Q: How does this 85-residue minibinder sit on its target, an Hpt domain-containing protein from Slackia?

Target: MANIKEALAGVADYDAAVERFMGSEAMYVRFLGKFVNDESYGKLVAAMDAGDAKSAFEAAHTLKGTSATLELTDVARATGPVVESLRAGDVEVARTVFPPLKSAYDQAMEVLRAL

Starting binder: MSEEEKFERFVRSFAEEDEASKAFARELLARVEAKGGKLTPEEEEELWEEADEKYPSIFSQMAVAAAILAAENPELRRIFRRLLQ

Backbone model:
């Protein structure tokens, strides 16, 4: 897959990301690879299953920060309501607003793993 | 944007978002200043490995990239120092 910009269409704002990474596509691709192995999403899911609002909040906050920095815009946007619910300590609300995040994350990961 | 302005934005993007990576960047800057110059390829690889082992997020990777650039360029090093105060 030689055209990274085209591959990321629909899941990432490529131009904004490369600009943030000092014009370096190679740097962006390196950091996307680290995101693929980032444990935040898995930790978020496990913590919500356990009813552990504090652990879930920490994981969600990390996921929002890292996805926003990598310009994975749908993931970052969908994580916001989850973060706010967990900041309030409400795991049940977090579970109800979680499906859009799962959808965005699954879509992004499918693309990122194929790079 | 100038190289300096791009570098400043790059550093802010992790240092304002993640206190652990900011603290790590301070440690890296101290090491860079103690060495007094560009890192060898072996020294750079050691930093990447340290980031992977201790700080498993992209923010720690960004801190290493910034430190490597700061080691190569005294102007970027000065900016790095200022932003990490």
């Amino acid at each position: 897959m030689a055209n990274i910009k085209e591959a990321l269409a629909g899941v990432a704002d490529y131009d904004a990301a490369v600009e943030r990474f000092m014009g370096s596509e190679a740097m962006y691709v390196r950091f996307l690879g680290k995101f693929v192995n980032d444990e935040s999403y898995g930790k978020l899911v496990a913590a919500m299953d356990a009813g552990d609002a504090k652990s879930a909040f920490e994981a969600a906050h990390t996921l929002k920060g890292t996805s926003a920095t990598l310009e994975l815009t749908d993931v970052a946007r969908a994580t916001g309501p989850v973060v706010e619910s967990l900041r309030a300590g409400d795991v049940e609300v977090a579970r109800t607003v979680f499906p859009p995040l799962k959808s965005a994350y699954d879509q992004a990961m499918e693309v990122l793993r194929a790079l | 944007m100038s190289e300096e302005e791009k570098f400043e934005r790059f550093v802010r993007s992790f240092a304002e978002e993640d206190e652990a990576s900011k603290a790590f960047a301070r440690e890296l800057l101290a090491r860079v200043e103690a060495k007094g110059g560009k890192l060898t390829p072996e020294e750079e690889e050691e930093l990447w490995e340290e980031a992977d082992e201790k700080y498993p997020s992209i923010f720690s990777q960004m801190a290493v990239a910034a430190a490597i650039l700061a080691a190569e360029n005294p102007e970027l090093r000065r900016i790095f120092r200022r932003l990490l105060q």

A: Binder Phe10, on helix 1, and Ile58 and Met62, on helix 4, cover a largely hydrophobic patch around target Phe21 and Phe31. Binder Arg9 and Asp52 form salt bridges with target Glu19 and Lys34, respectively. All structures and outcomes here are computed predictions, untested by experiment. Each variant changes the best design so far, initially the starting binder.

Q: Should I expect p.Glu3Lys with p.Met62Leu to boost binding?

A: No, expect a decline. Leu62 keeps methionine's partners, and Lys3, on helix 1, settles against target Met22. However, binder Phe10 loses target Met22, Met27 and Phe31. That lost packing may outweigh the gains, though neither change can be blamed alone.

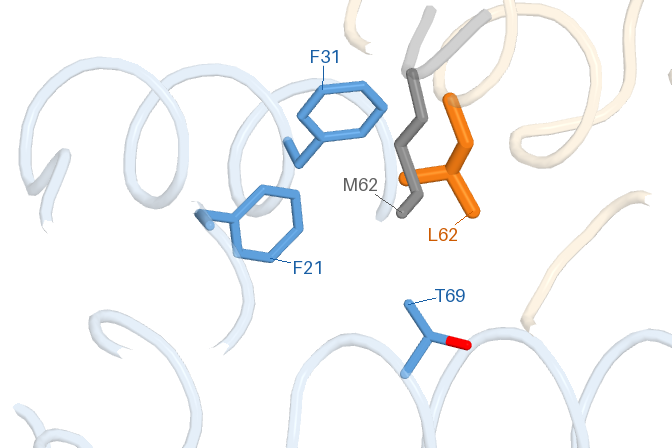
The p.Met62Leu change, with the old side chain gray, the new one orange, and target Phe21, Phe31 and Thr69 blue. Dashes in these pictures mark polar contacts in a single prediction; the discussion ignores those that don't recur across predictions.

Q: Is predicted binding worse or better with p.Phe10Trp and p.Phe59Ile?

A: Worse. Trp10 picks up target Arg20 but gives up Met27 and Phe31. On helix 4, Ile59 only grazes target Gly65, Thr66 and Thr69, where the phenylalanine ring rests. Both replacements are hydrophobic, so shape probably matters too.

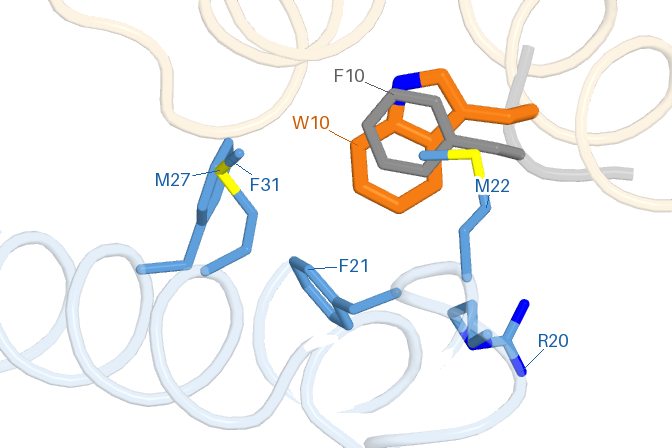
The p.Phe10Trp change beside target Arg20, Phe21, Met22, Met27 and Phe31.

Q: Would p.Phe10Arg tighten or loosen the grip on the target?

A: Loosen it greatly, by prediction. No reliable bound arrangement emerges. Phe10 ordinarily nestles among the target's phenylalanines and methionines, which would offer little compensation for burying a charge.

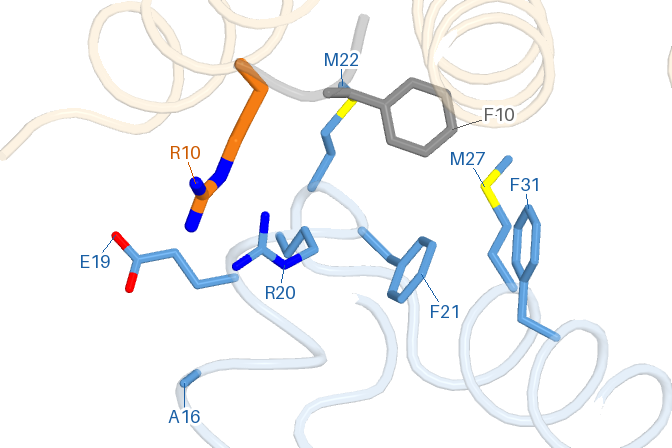
The p.Phe10Arg change near target Phe21, Met22, Met27 and Phe31.

Q: Should I expect p.Asp52Tyr to boost binding?

A: No, expect a steep decline. This helix 3 position loses its salt bridge to target Lys34, and tyrosine finds no lasting partner. Binder Phe10 also leaves target Phe31. The charge pair may help hold the binder in register.

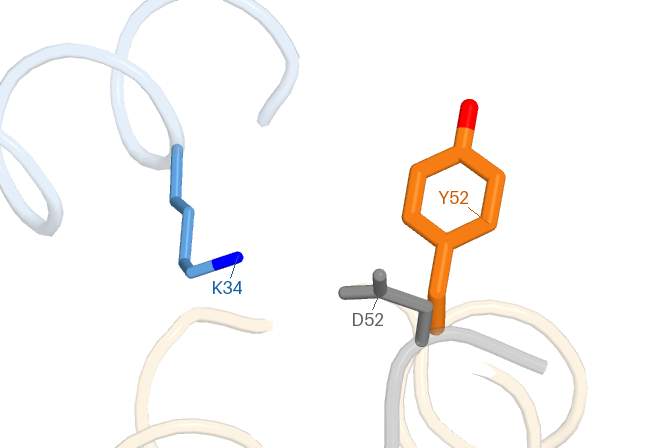
The p.Asp52Tyr change with target Lys34.

Q: Is predicted binding worse or better with p.Lys6Trp?

A: Much worse. Either side chain lies against target Met22 from helix 1, and the only contact lost is between binder Phe10 and target Met27. The contacts do not account for so large a drop.

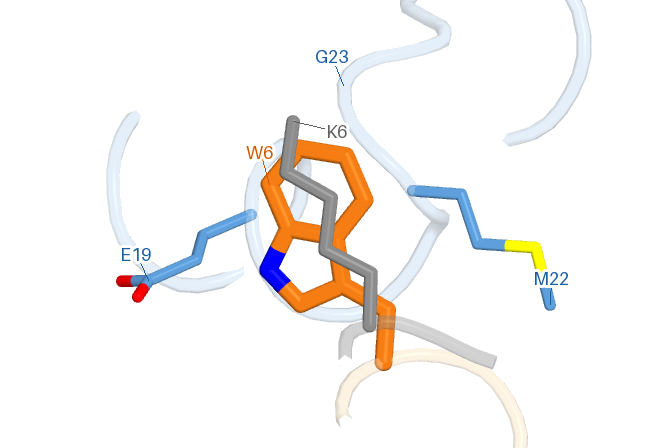
The p.Lys6Trp change beside target Glu19, Met22 and Gly23.

Q: Would p.Ser13Pro with p.Asp52Asn tighten or loosen the modelled grip?

A: Loosen it. Position 13 nearly loses touch with target Arg20, and neutral Asn52 cannot keep the salt bridge to target Lys34. Proline may also distort helix 1, since it lacks a backbone hydrogen-bond donor.

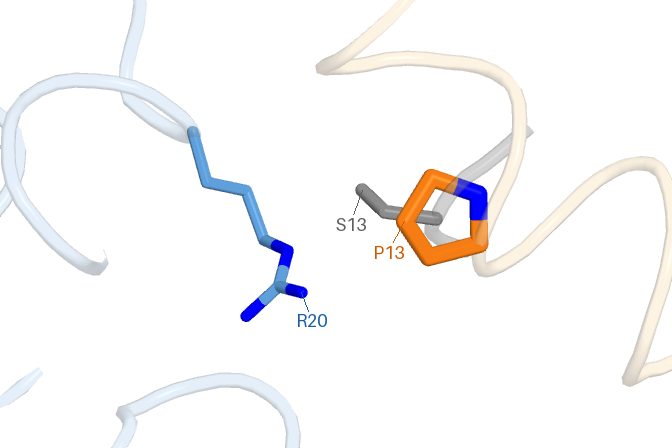
The p.Ser13Pro change with target Arg20.

Q: Should I expect p.Met62Val to boost binding?

A: No, expect a large decline. Methionine reaches target Phe21, Phe31 and Thr69, whereas valine merely brushes the last two. Its short, branched side chain probably leaves the center of the interface underfilled.

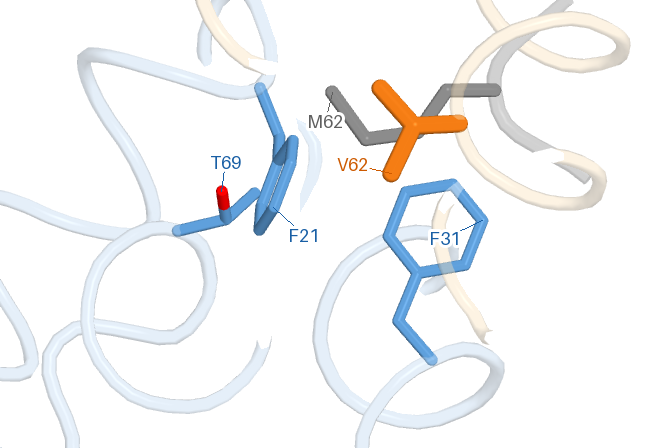
The p.Met62Val change facing target Phe21, Phe31 and Thr69.

Q: Is predicted binding worse or better with p.Arg9Lys and p.Met62Glu?

A: Far worse, and the binder's placement becomes uncertain. Lys9 preserves the positive charge on helix 1, while Glu62 brings a carboxylate to a position facing the target's aromatic rings. The latter is the likelier culprit, but this pair cannot establish that.

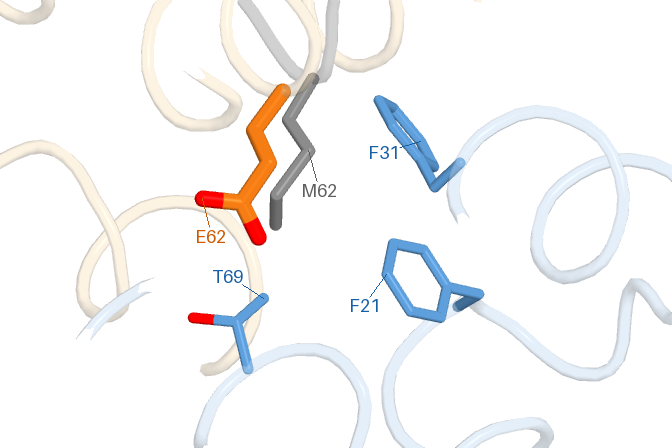
The p.Met62Glu change near target Phe21, Phe31 and Thr69.

Q: Would p.Trp48Tyr with p.Ala65Gly tighten or loosen the modelled grip?

A: Tighten it, making this the best design so far. Tyr48, on helix 3, still leans on target Arg30, and position 65, on helix 4, remains marginal. Binder Glu45 gains a salt bridge to target Arg30 and binder Leu69 reaches target Met27, although the bridge to target Glu19 disappears. Two smaller residues may let the helices settle differently; both carry forward.

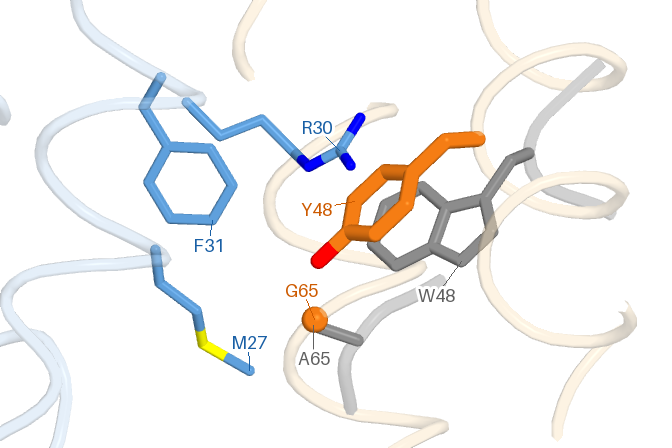
The p.Trp48Tyr and p.Ala65Gly changes with target Met27, Arg30 and Phe31.

Q: Should I expect p.Phe10Leu to boost binding?

A: No, expect a decline. Phe10 now spans target Phe21 and Phe31, but leucine reaches only Phe21. It suits the nonpolar surroundings, yet apparently lacks the shape to engage both rings.

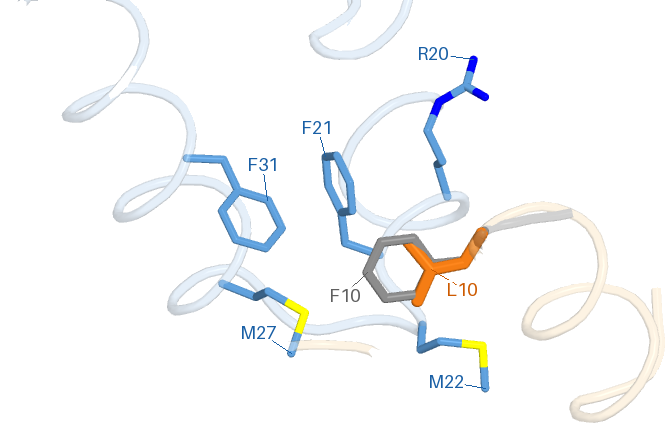
The p.Phe10Leu change near target Phe21 and Phe31.

Q: Is predicted binding worse or better with p.Ile58Val?

A: Better, so Val58 is kept. Both residues contact target Lys34, Phe35, Thr66 and Leu70, leaving the gain unexplained by contacts. One carbon fewer might ease a snug fit.

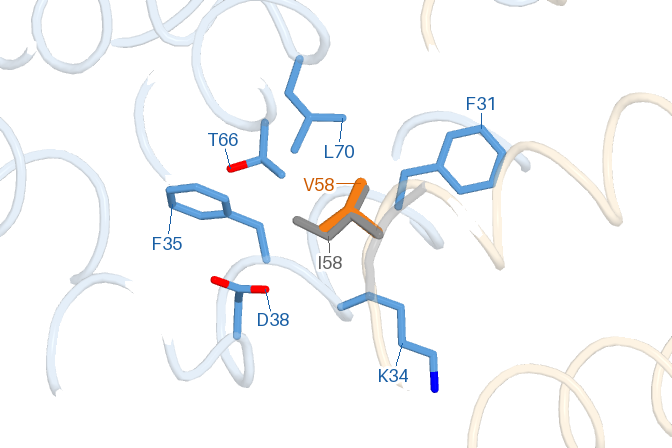
The p.Ile58Val change among target Lys34, Phe35, Thr66 and Leu70.

Q: Would p.Phe7Arg with p.Arg9Tyr tighten or loosen the modelled grip?

A: Loosen it sharply. Tyr9 replaces a like-charge encounter with target Arg20 by a hydrogen bond and packing, which looks helpful. But Arg7, also on helix 1, sets a charge against nonpolar target Met22, and binder Glu3 and Val58 lose target Met22 and Thr66, respectively. Those costs may dominate.

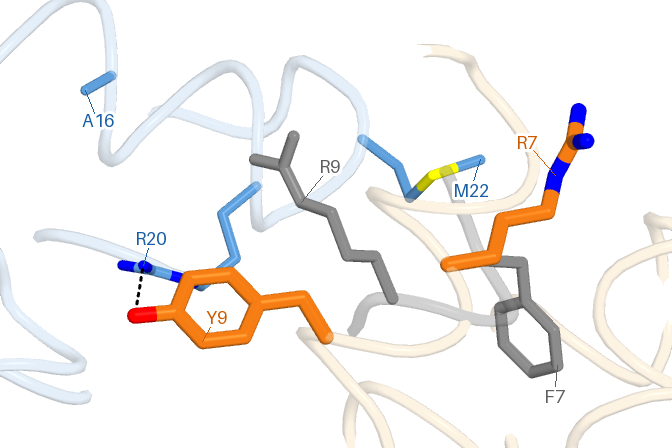
The p.Phe7Arg and p.Arg9Tyr changes with target Ala16, Arg20 and Met22.

Q: Should I expect p.Tyr48Arg with p.Met62Phe to boost binding?

A: No, expect a severe decline, with no dependable model of the complex. Arg48 could repel target Arg30, and a rigid ring at 62 might not fit where flexible methionine does. Their effects cannot be separated here.

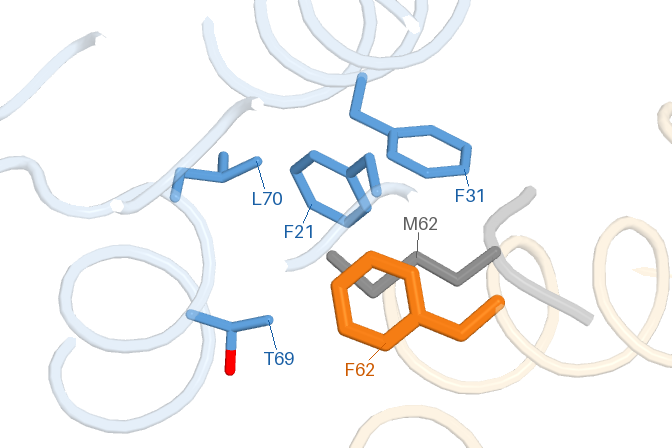
The p.Met62Phe change near target Phe21, Phe31, Thr69 and Leu70.

Q: Is predicted binding worse or better with p.Pro56Asn and p.Gln61Ser?

A: Better, and both join the best design so far. In a binder loop, Asn56 hydrogen-bonds to target Lys34, where proline has no steady partner. Ser61, on helix 4, keeps target Phe31 but releases Lys34, perhaps making room for Asn56. Binder Asp52 now also packs against that lysine, and binder Ser13 hydrogen-bonds to target Arg20.

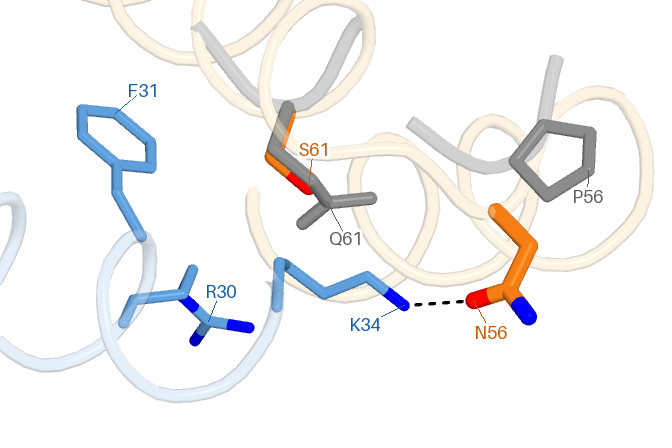
The p.Pro56Asn and p.Gln61Ser changes with target Arg30, Phe31 and Lys34.

Q: Would p.Glu45Tyr with p.Val58Phe tighten or loosen the modelled grip?

A: Loosen it greatly. Tyr45 forfeits helix 3's salt bridge to target Arg30. Phe58 reaches target Phe31 and Thr69, but binder Phe10 loses Phe31, and binder Asn56 loses its hydrogen bond to target Lys34. The bulky ring may displace useful neighbors.

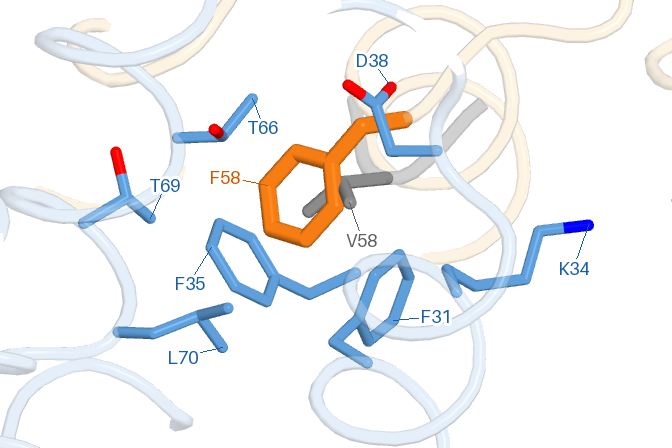
The p.Val58Phe change among target Phe31, Lys34, Phe35, Thr66, Thr69 and Leu70.

Q: Should I expect p.Tyr48Arg with p.Leu69Arg to boost binding?

A: No, expect a large decline. Arg48 puts positive charge beside target Arg30, whose salt bridge with binder Glu45 breaks. On helix 4, Arg69 keeps target Met22 but loses Met27. Repulsion and poorer nonpolar packing may both contribute.

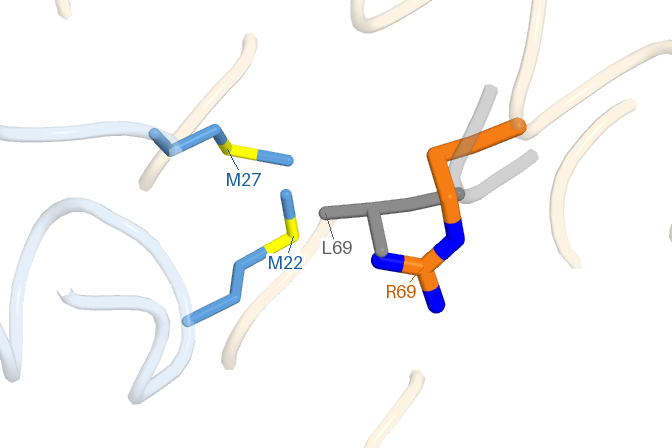
The p.Leu69Arg change beside target Met22 and Met27.

Q: Is predicted binding worse or better with p.Ser13Met?

A: Worse. Methionine lies against target Arg20, Phe21 and Thr69, but sacrifices serine's hydrogen bond to Arg20. Extra packing seems a poor trade for that small polar group.

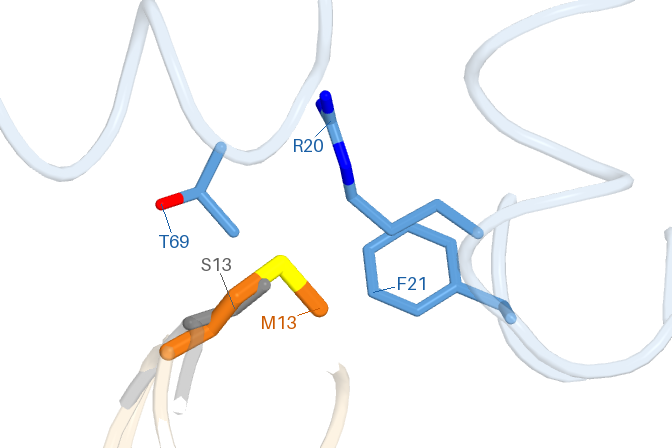
The p.Ser13Met change with target Arg20, Phe21 and Thr69.

Q: Would p.Ser57Met with p.Phe59Trp tighten or loosen the modelled grip?

A: Loosen it a great deal. Loop position 57 only skims the target either way, while Trp59 adds target Thr69 to Gly65 and Thr66. Elsewhere, binder Ser13 loses its hydrogen bond and binder Leu69 leaves target Met22. Added bulk may shift the binder, and a new hydrogen bond from binder Asn56 to target Glu39 seems insufficient compensation.

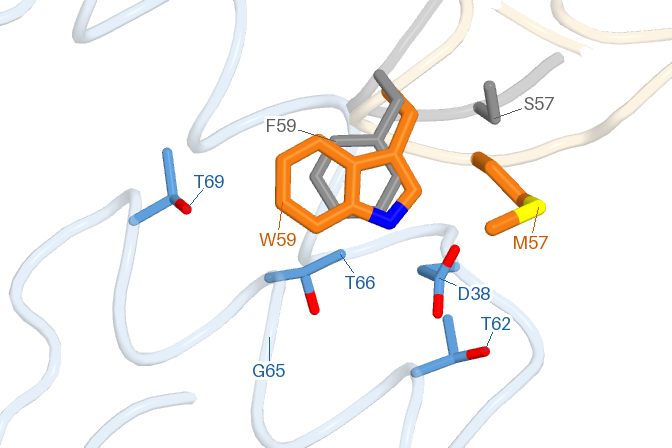
The p.Ser57Met and p.Phe59Trp changes near target Asp38, Thr62, Gly65, Thr66 and Thr69.

Q: Should I expect p.Met62Arg to boost binding?

A: No, expect a steep decline. The binder finds no convincing placement. Met62 sits against target Phe21, Phe31, Thr69 and Leu70, a mostly nonpolar setting that probably cannot accommodate a charge.

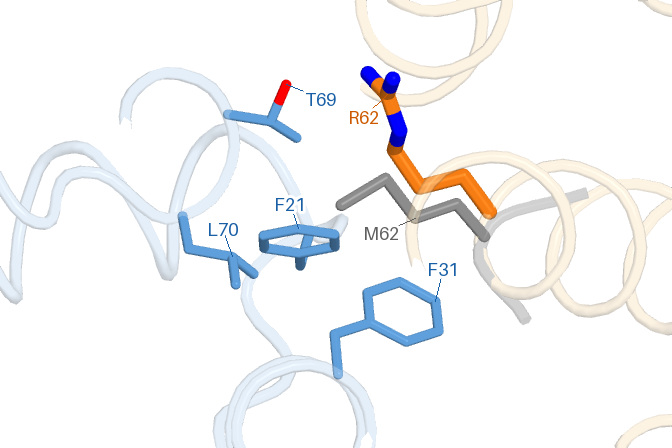
The p.Met62Arg change near target Phe21, Phe31, Thr69 and Leu70.

Q: Which design comes out best overall?

A: The one combining p.Trp48Tyr, p.Pro56Asn, p.Ile58Val, p.Gln61Ser and p.Ala65Gly. It is predicted to be far better than the start, with a confidently modelled interface.

Final binder: MSEEEKFERFVRSFAEEDEASKAFARELLARVEAKGGKLTPEEEEELYEEADEKYNSVFSSMAVGAAILAAENPELRRIFRRLLQ

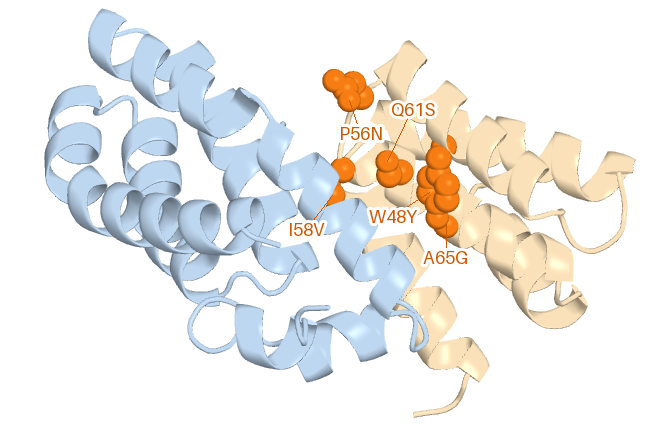
The final complex, with the target pale blue, the binder pale orange, and side chains that differ from the start as orange spheres.

Q: What does this target want from a binder?

A: The predictions favor a closely fitted hydrophobic center: binder Phe10 and Met62 against target Phe21 and Phe31, with compact Val58 and aromatic Phe59 nearby on the binder. Every variant replacing position 10 or 62 fares worse, whether the newcomer is larger, smaller or charged.

Around that center, they favor acidic or polar partners for the target's basic residues: binder Glu45 for Arg30, binder Asp52 and Asn56 for Lys34, and binder Ser13 for Arg20. Binder Tyr48 with Gly65, and Asn56 with Ser61, are supported only as pairs.

They disfavor charge against the hydrophobic patch, arginine facing target Arg30, and added bulk that gains contacts at the expense of existing packing and hydrogen bonds.